# Nanobody design against a bacterial glycosyltransferase family 2 protein

Target sequence: MKTLTIFTPSYNRAYCLHKCYESLCKQSYKDFDWLIIDDGSTDNTKELVEKWCTRNNGFSIRYIYKNNGGLHTAYNAAIENIETELSMCIDSDDYVPDDGVEKILKFWHKYGSDEYAGIVGLD

Starting nanobody, numbered sequentially along the chain: QVQLQESGGGLVQAGGSLRLSCAASGNSYGLQFMGWYRQAPGKEREFVAAIRDDGSANYADSVKGRFTISRDNAKNTVYLQMNSLKPEDTAVYYCASLYQNYWGQGTQVTVSS

Here is the predicted structure of the unmutated complex.
């Protein structure tokens, strides 16, 4: 089991979601899963994510489609499906610096390992 | 919560055919996008083919025209018909649930010259 789940709520963001994907492919540490919660998209989001699911990414991609209910319902869906020690949300129109996961995991091992499993918010 | 069991592998001469089966069980969402991958000794696991519940399919360039993926939704079974087999098709073939990242145990396919 990986240490970190990165989850991304997405609604009609096919035009920019590839930037997030590409940044995850460039991570120096691959000790994470990517969980995409599709909040009822009508654009090419499903087709795009299916293409990525067929590749050897070095990290796992999970995709969950749900009827549109707004951001809070996508957050709830993500939380219900996370089993890793850590989680963090990355917006569908954002990206992660090349050493982002590395920094998160090093910080957690240094300061947080004796406490509860947590959610890390980085923007 | 998807269980996948591959069968149909074996030894076959170059130019021959095999049909692989993947019996699937579990939640219906996890069965909507299914695929086959293969891994030869010393190589990374590679994509072979994928099929959606509506029957639409995608193939790796290396197998187009030789391999056909299909499914029987009533039996929750996915098939890979492999024709015109070549020694480079020798690998362990894995069935996968692509939306939920579940994998079978694999079945060995060996193509002799």
């Amino acid at each position: 089991m990986k240490t970190l789940t990165i989850f991304t709520p997405s609604y009609n963001r096919a035009y920019c979601l590839h930037k997030c994907y590409e940044s995850l492919c460039k991570q120096s540490y691959k000790d994470f899963d990517w969980l995409i919660i599709d909040d009822g998209s009508t654009d090419n989001t499903k087709e795009l994510v299916e293409k990525w699911c067929t590749r050897n990414n070095g990290f796992s991609i999970r995709y969950i489609y749900k009827n549109n209910g707004g951001l809070h319902t996508a957050y709830n869906a993500a939380i219900e499906n996370i089993e890793t020690e850590l989680s963090m949300c990355i917006d569908s129109d954002d990206y992660v610096p090349d050493d982002g996961v590395e920094k998160i995991l090093k910080f957690w091992h240094k300061y947080g390992s004796d406490e509860y499993a947590g959610i890390v918010g980085l923007d | 919560q998807v269980q996948l069991q591959e069968s149909g592998g074996g030894l076959v001469q170059a130019g021959g055919s095999l049909r692989l089966s993947c019996a699937a069980s579990g939640n219906s969402y996890g069965l909507q996008f299914m695929g086959w991958y293969r891994q030869a000794p010393g190589k990374e696991r590679e994509f072979v083919a994928a099929i959606r519940d509506d029957g639409s399919a995608n193939y790796a360039d290396s197998v187009k025209g030789r391999f056909t993926i299909s499914r029987d939704n009533a039996k929750n079974t996915v098939y890979l018909q492999m024709n015109s087999l070549k020694p480079e098709d020798t690998a362990v073939y894995y069935c996968a649930s692509l939306y939920q990242n579940y994998w079978g145990q694999g079945t060995q396919v060996t193509v002799s010259s």

All structures and binding outcomes here came from a predictive model, and none was measured experimentally.

## The CDR1 and CDR2 loops

The first variant applied S28I and Q32E in CDR1 and D54S in CDR2 to the starting nanobody, which served as the parent (the best design so far). None of these positions touched the target consistently. Predicted affinity decreased sharply. The model could not place the variant reliably, and the parent's contacts did not explain why.

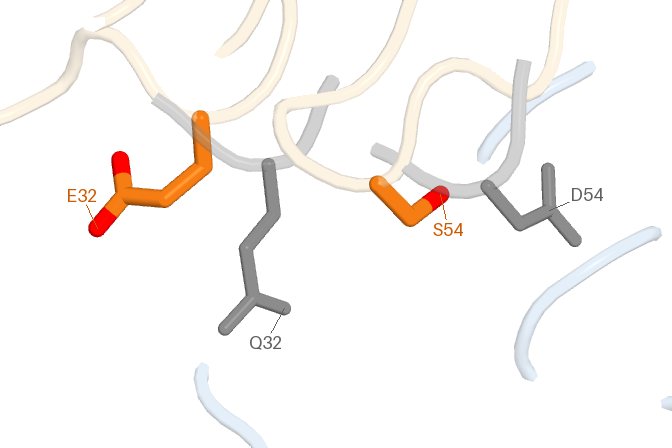
Q32E and D54S, with no target residue near enough to draw; close-ups show old side chains in gray, new ones in orange and target residues in blue. Each close-up shows one of several predicted models, with close polar atoms joined by dashes; the text follows the consensus of the predictions, so the two can differ.

Q32T, D53S and D54S also altered loop residues without lasting target contacts. This variant was far inferior by the score and had no dependable binding mode. These residues may have helped shape the loops, so the parent kept them.

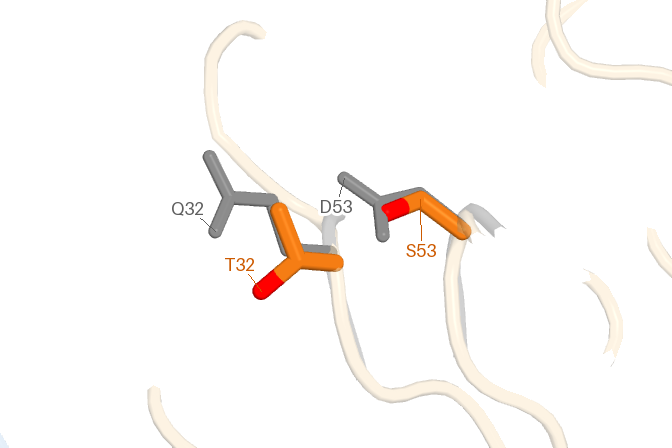
Q32T and D53S laid onto the parent's pose, with no target residue in range.

## Contacts with target Glu50 and the Tyr63 strand

Y29F came with R52N and, in CDR3, L98I. Binder Tyr29 had hydrogen-bonded to the backbone of target Tyr63 and Tyr65 and rested against Tyr63 and Ile64. Binder Arg52 had formed a salt bridge with the target's helical Glu50, while binder Leu98 grazed target Cys53, Thr54 and Ile61. The swaps were predicted to be strongly deleterious, and placement became uncertain. Losing the salt bridge was a plausible cause, though it was not isolated.

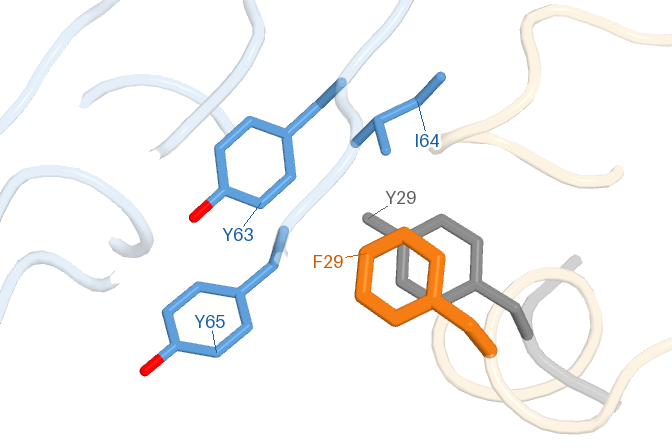
Y29F beside target Tyr63, Ile64 and Tyr65.

The next variant combined R52S, L98I and Y99E. Binder Tyr99 had hydrogen-bonded to target Glu50, lain against Glu50 and Tyr63, and formed a backbone-to-backbone hydrogen bond with Tyr63. The set was expected to hurt badly. No reliable complex emerged, perhaps because target Glu50 lost its positive partner and gained a negative neighbor.

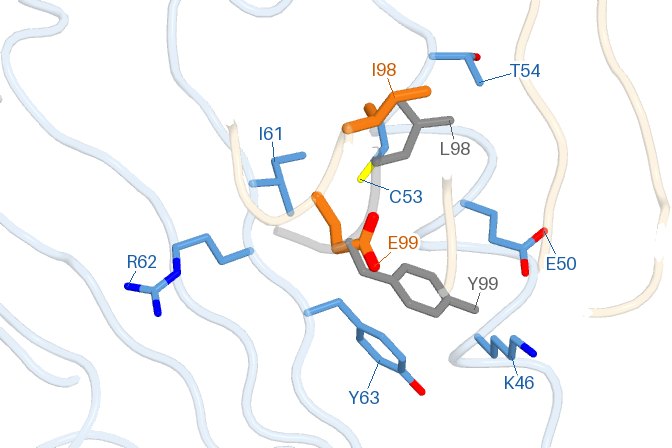
Y99E and L98I near target Glu50, Cys53, Thr54 and Tyr63.

Y29R, L98D and Q100D replaced the binder's strand-binding tyrosine, its lightly touching leucine and a glutamine that brushed target Arg62, Tyr63 and Ile64. Predicted affinity fell steeply, and the binding mode was unresolved. An aspartate at binder position 98 may have been costly to shield from water against the target helix.

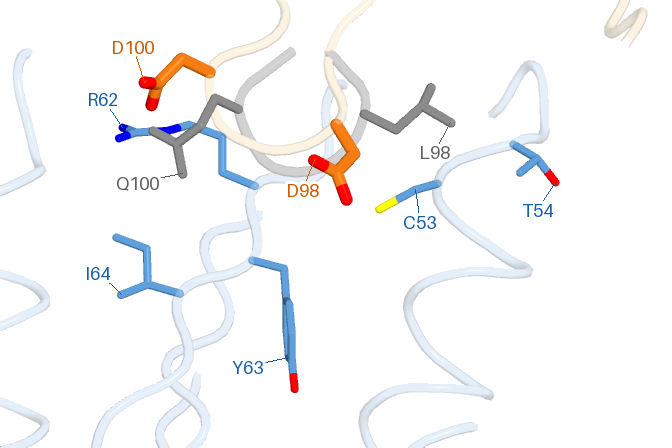
Q100D and L98D on the parent's pose, near target Cys53, Thr54, Arg62, Tyr63 and Ile64.

R52D, Y99D and Q100D put aspartates in place of both binder partners of target Glu50 and the glutamine beside the strand. By the score, the result was much inferior to the parent. It could not be positioned with confidence, consistent with repulsion between the new carboxylates and target Glu50.

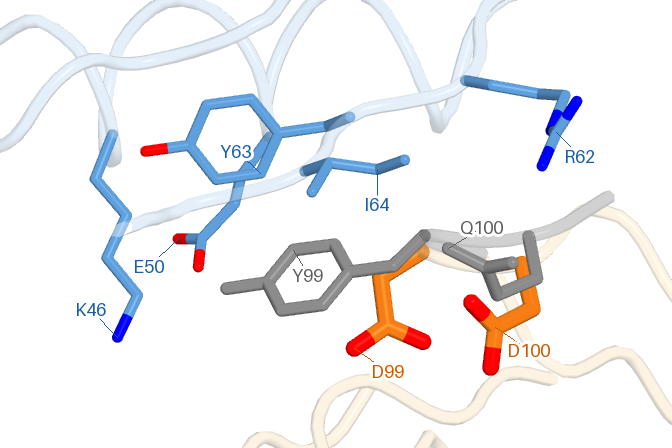
Y99D and Q100D on the parent's pose, with target Lys46, Glu50, Arg62, Tyr63 and Ile64.

R52D and Y99D were then joined by Y29L, at the tyrosine that had bonded to the target strand's backbone. This too was predicted to be highly deleterious, with no trustworthy placement. The same repulsion probably applied, obscuring any effect of the leucine.

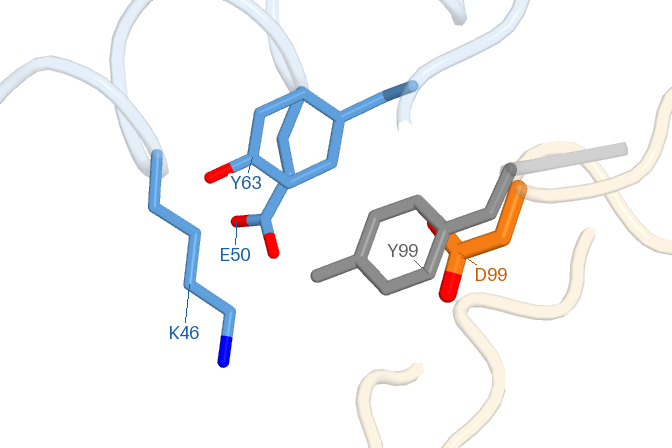
Y99D on the parent's pose, facing target Lys46, Glu50 and Tyr63.

## The helix face and the Ser60 loop

F33W, Q100I and N101Q came next. Binder Phe33, in CDR1, had leaned on target Glu50, and Gln100 had skimmed the strand. Binder Asn101, in CDR3, had both hydrogen-bonded to and nestled against target Ser60. Predicted affinity decreased greatly, and the model found no convincing fit. The larger tryptophan or longer glutamine may have crowded the interface.

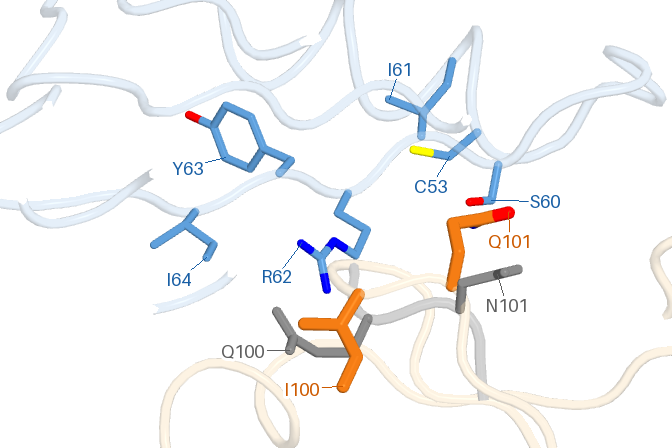
N101Q and Q100I along target Ser60, Ile61, Arg62, Tyr63 and Ile64.

F33L alone changed the binder ring lying against target Glu50. This single swap was expected to hurt severely and left the complex poorly defined. Leucine was still hydrophobic, which suggested that the phenyl ring's size and flat shape mattered.

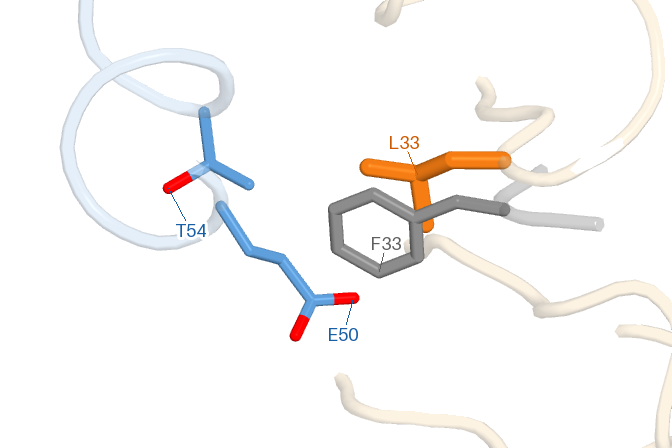
F33L opposite target Glu50 and Thr54.

Another variant combined F33W, R52L and Q100Y, replacing that ring, the salt-bridging arginine and the glutamine by the strand. It was far inferior by the score. With no secure placement to inspect, one likely reason was that hydrophobic bulk could not replace a charge partner for target Glu50.

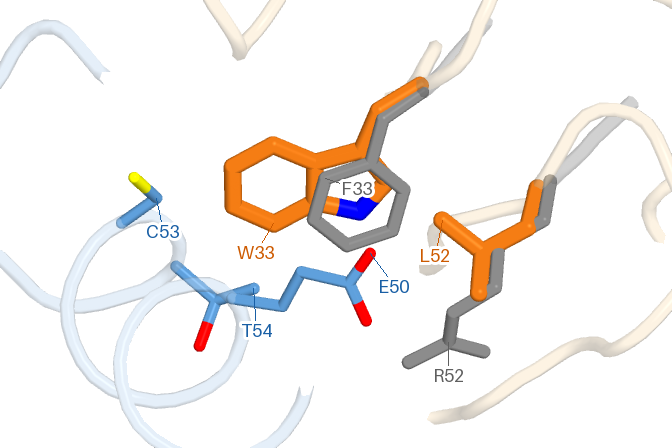
F33W and R52L on the parent's pose, beside target Glu50, Cys53 and Thr54.

Y29D, Q32P and R52E replaced the binder's strand-binding tyrosine, a glutamine without regular contacts and the arginine paired with target Glu50. A large decrease in predicted affinity followed, and the docking was unreliable. Charge reversal opposite target Glu50 could have been responsible, as could proline distorting CDR1.

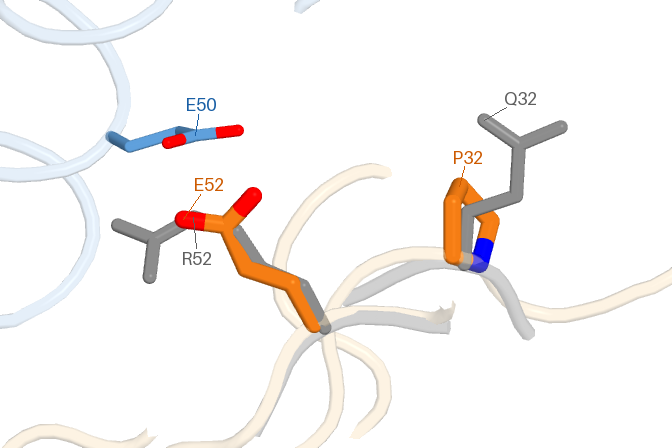
R52E and Q32P on the parent's pose, with target Glu50.

L98I, Y99F and N101I altered the CDR3 residues that had met the target at the helix, at Glu50 and Tyr63, and at Ser60, respectively. The trio was predicted to be very deleterious, and no clear binding mode remained. Removing the side-chain groups able to hydrogen-bond to target Glu50 and Ser60 may have contributed.

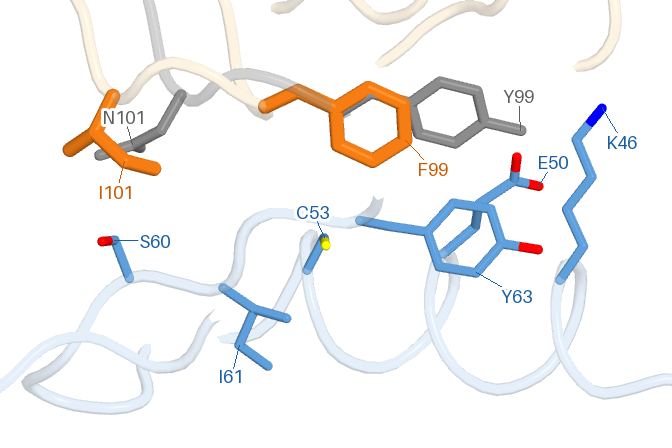
Y99F and N101I near target Glu50, Ser60, Ile61 and Tyr63.

N101S alone shortened the binder residue that bonded to and rested against target Ser60. Predicted affinity increased, and this variant became the parent. Binder Ser101 kept the hydrogen bond without the close packing. In the binder framework, Phe47 gained a backbone hydrogen bond to target Asn56, while Tyr37 lost its hydrogen bond and packing with target Thr54. The smaller side chain may have let the nanobody settle slightly differently.

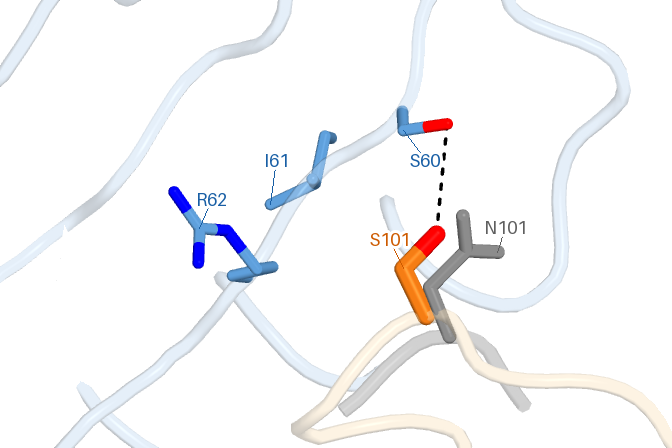
N101S beside target Ser60, Ile61 and Arg62.

S101G then removed the side chain from that serine, the partner of target Ser60. The swap was expected to hurt substantially. Binder Gly101 lacked the hydrogen bond and only brushed target Ile61 and Arg62, and binder Phe33 lost a contact it had made with target Thr54. Glycine may also have left CDR3 too flexible, and Ser101 stayed.

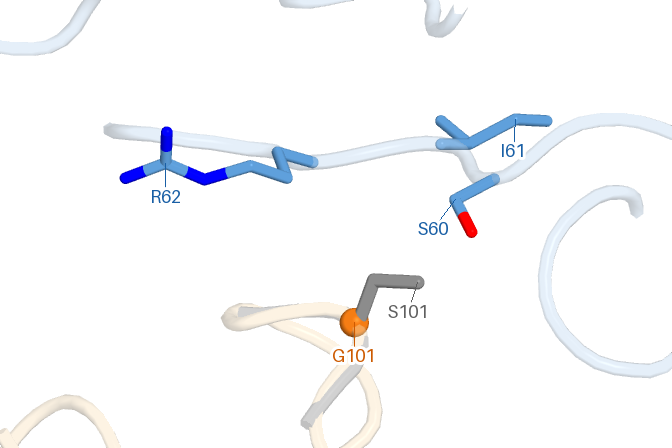
S101G beside target Ser60, Ile61 and Arg62.

## CDR3 between the helix and the strand

L98T changed the binder leucine that, in the new parent, lay against target Cys53. The variant was markedly inferior by the score and could not be docked reliably. A small, polar, beta-branched residue probably covered this part of the helix poorly.

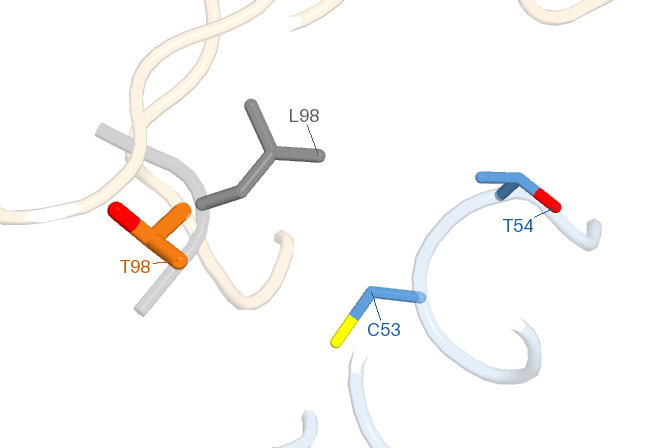
L98T facing target Cys53 and Thr54.

F33W, Y99K and S101L replaced the binder ring against target Glu50 and Thr54, the tyrosine bridging target Glu50 and Tyr63, and the serine bonded to target Ser60. Predicted affinity decreased drastically, leaving the arrangement in doubt. Lysine could in principle have paired with target Glu50, but the lost ring or added bulk elsewhere may have outweighed that.

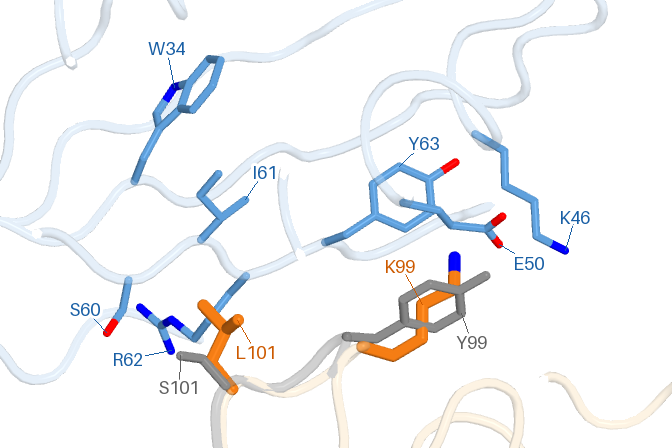
Y99K and S101L on the parent's pose, near target Glu50, Ser60 and Tyr63.

G30S and Q32R, at CDR1 positions without persistent contacts, were combined with S101N at the partner of target Ser60. Together they were predicted to be strongly deleterious. Binder Ser30 and Arg32 made no lasting contacts either. Binder Asn101 again bonded to and rested against target Ser60, and the backbone bond from binder Phe47 to target Asn56 disappeared. Undoing the earlier gain probably contributed, though the CDR1 swaps may have added to the loss.

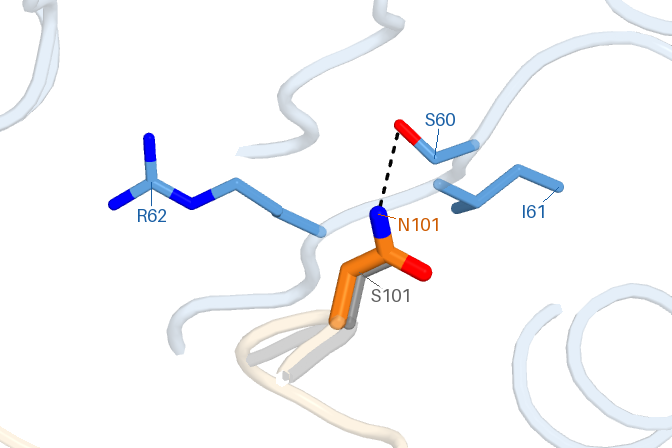
S101N next to target Ser60, Ile61 and Arg62.

Y99R alone replaced the binder tyrosine between target Glu50 and Tyr63. It was expected to hurt considerably, and the model offered no credible placement. A positive charge near the glutamate was apparently insufficient, suggesting that the site needed a ring's shape as well as a hydrogen-bond donor.

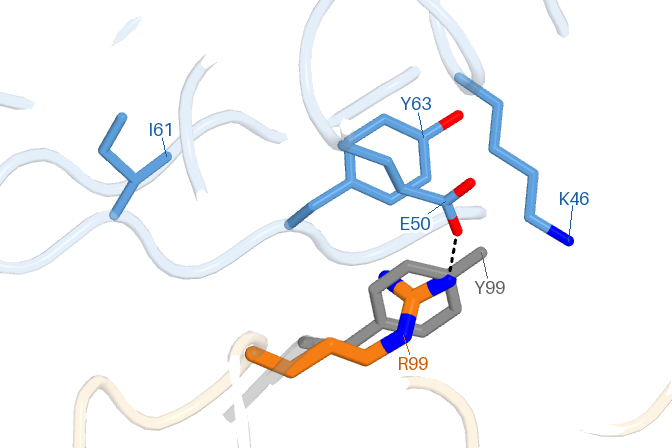
Y99R among target Lys46, Glu50, Ile61 and Tyr63.

Y29F, L98F and Y99H changed the binder tyrosine bonded to the target strand's backbone, the leucine against target Cys53, and the tyrosine between target Glu50 and Tyr63. This variant was superior by the score, and all three swaps were kept. Binder His99 preserved the tyrosine's contacts, including the hydrogen bonds to target Glu50 and the Tyr63 backbone. Binder Phe98 lay against target Thr54, and binder Phe29 against target Tyr65, without the former hydrogen bonds.

The bond from binder Ser101 to target Ser60 was lost, as were the one from binder Phe47 to target Asn56 and binder Arg52's packing against target Glu50. A compact polar ring beside a larger hydrophobic one may have fitted the helix better, but no single swap could be credited.

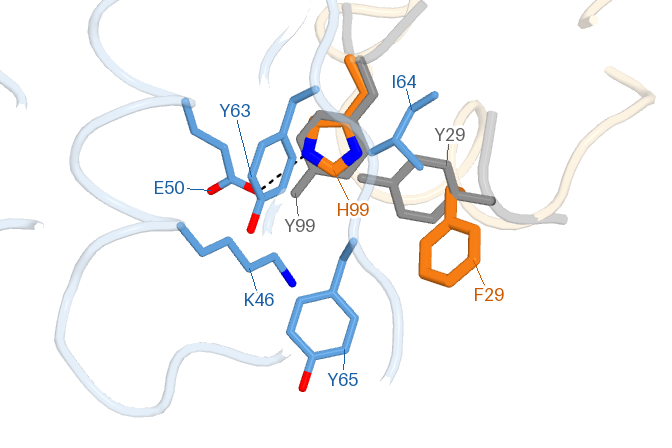
Y99H and Y29F with target Lys46, Glu50, Tyr63, Ile64 and Tyr65.

## What the predictions favored

The best design carried Y29F, L98F, Y99H and N101S: QVQLQESGGGLVQAGGSLRLSCAASGNSFGLQFMGWYRQAPGKEREFVAAIRDDGSANYADSVKGRFTISRDNAKNTVYLQMNSLKPEDTAVYYCASFHQSYWGQGTQVTVSS

It was far superior to the start by the score, although its modelled interface was only moderately confident.

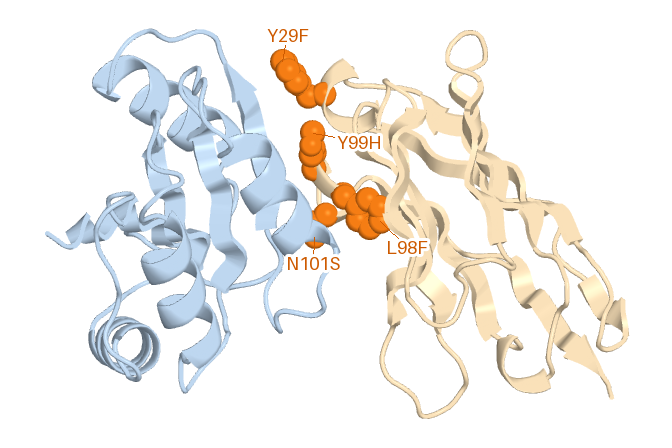
The whole final complex, with the target in pale blue, the binder in pale orange and side chains differing from the start as orange spheres.

The predictions favored a binder organized around target Glu50, with Arg52 supplying a salt bridge, Phe33 a flat ring, and position 99 a ring able to donate a hydrogen bond. Histidine or tyrosine served at 99, whose backbone also paired with target Tyr63. Binder Phe33, Phe47 and Phe98 covered target Thr54, and binder Phe29 met target Tyr65. Binder Gln32 hydrogen-bonded to target Lys46 in the final model, and binder Tyr37 to the backbone of target Cys53. At binder position 101, serine was preferred to asparagine or glycine, although its bond to target Ser60 appeared dispensable.

The clearest swaps to avoid, each tested alone, were F33L, L98T, Y99R and S101G. From combined swaps only, the predictions also disfavored replacing binder Arg52, enlarging Phe33 to tryptophan, and placing acidic side chains opposite target Glu50.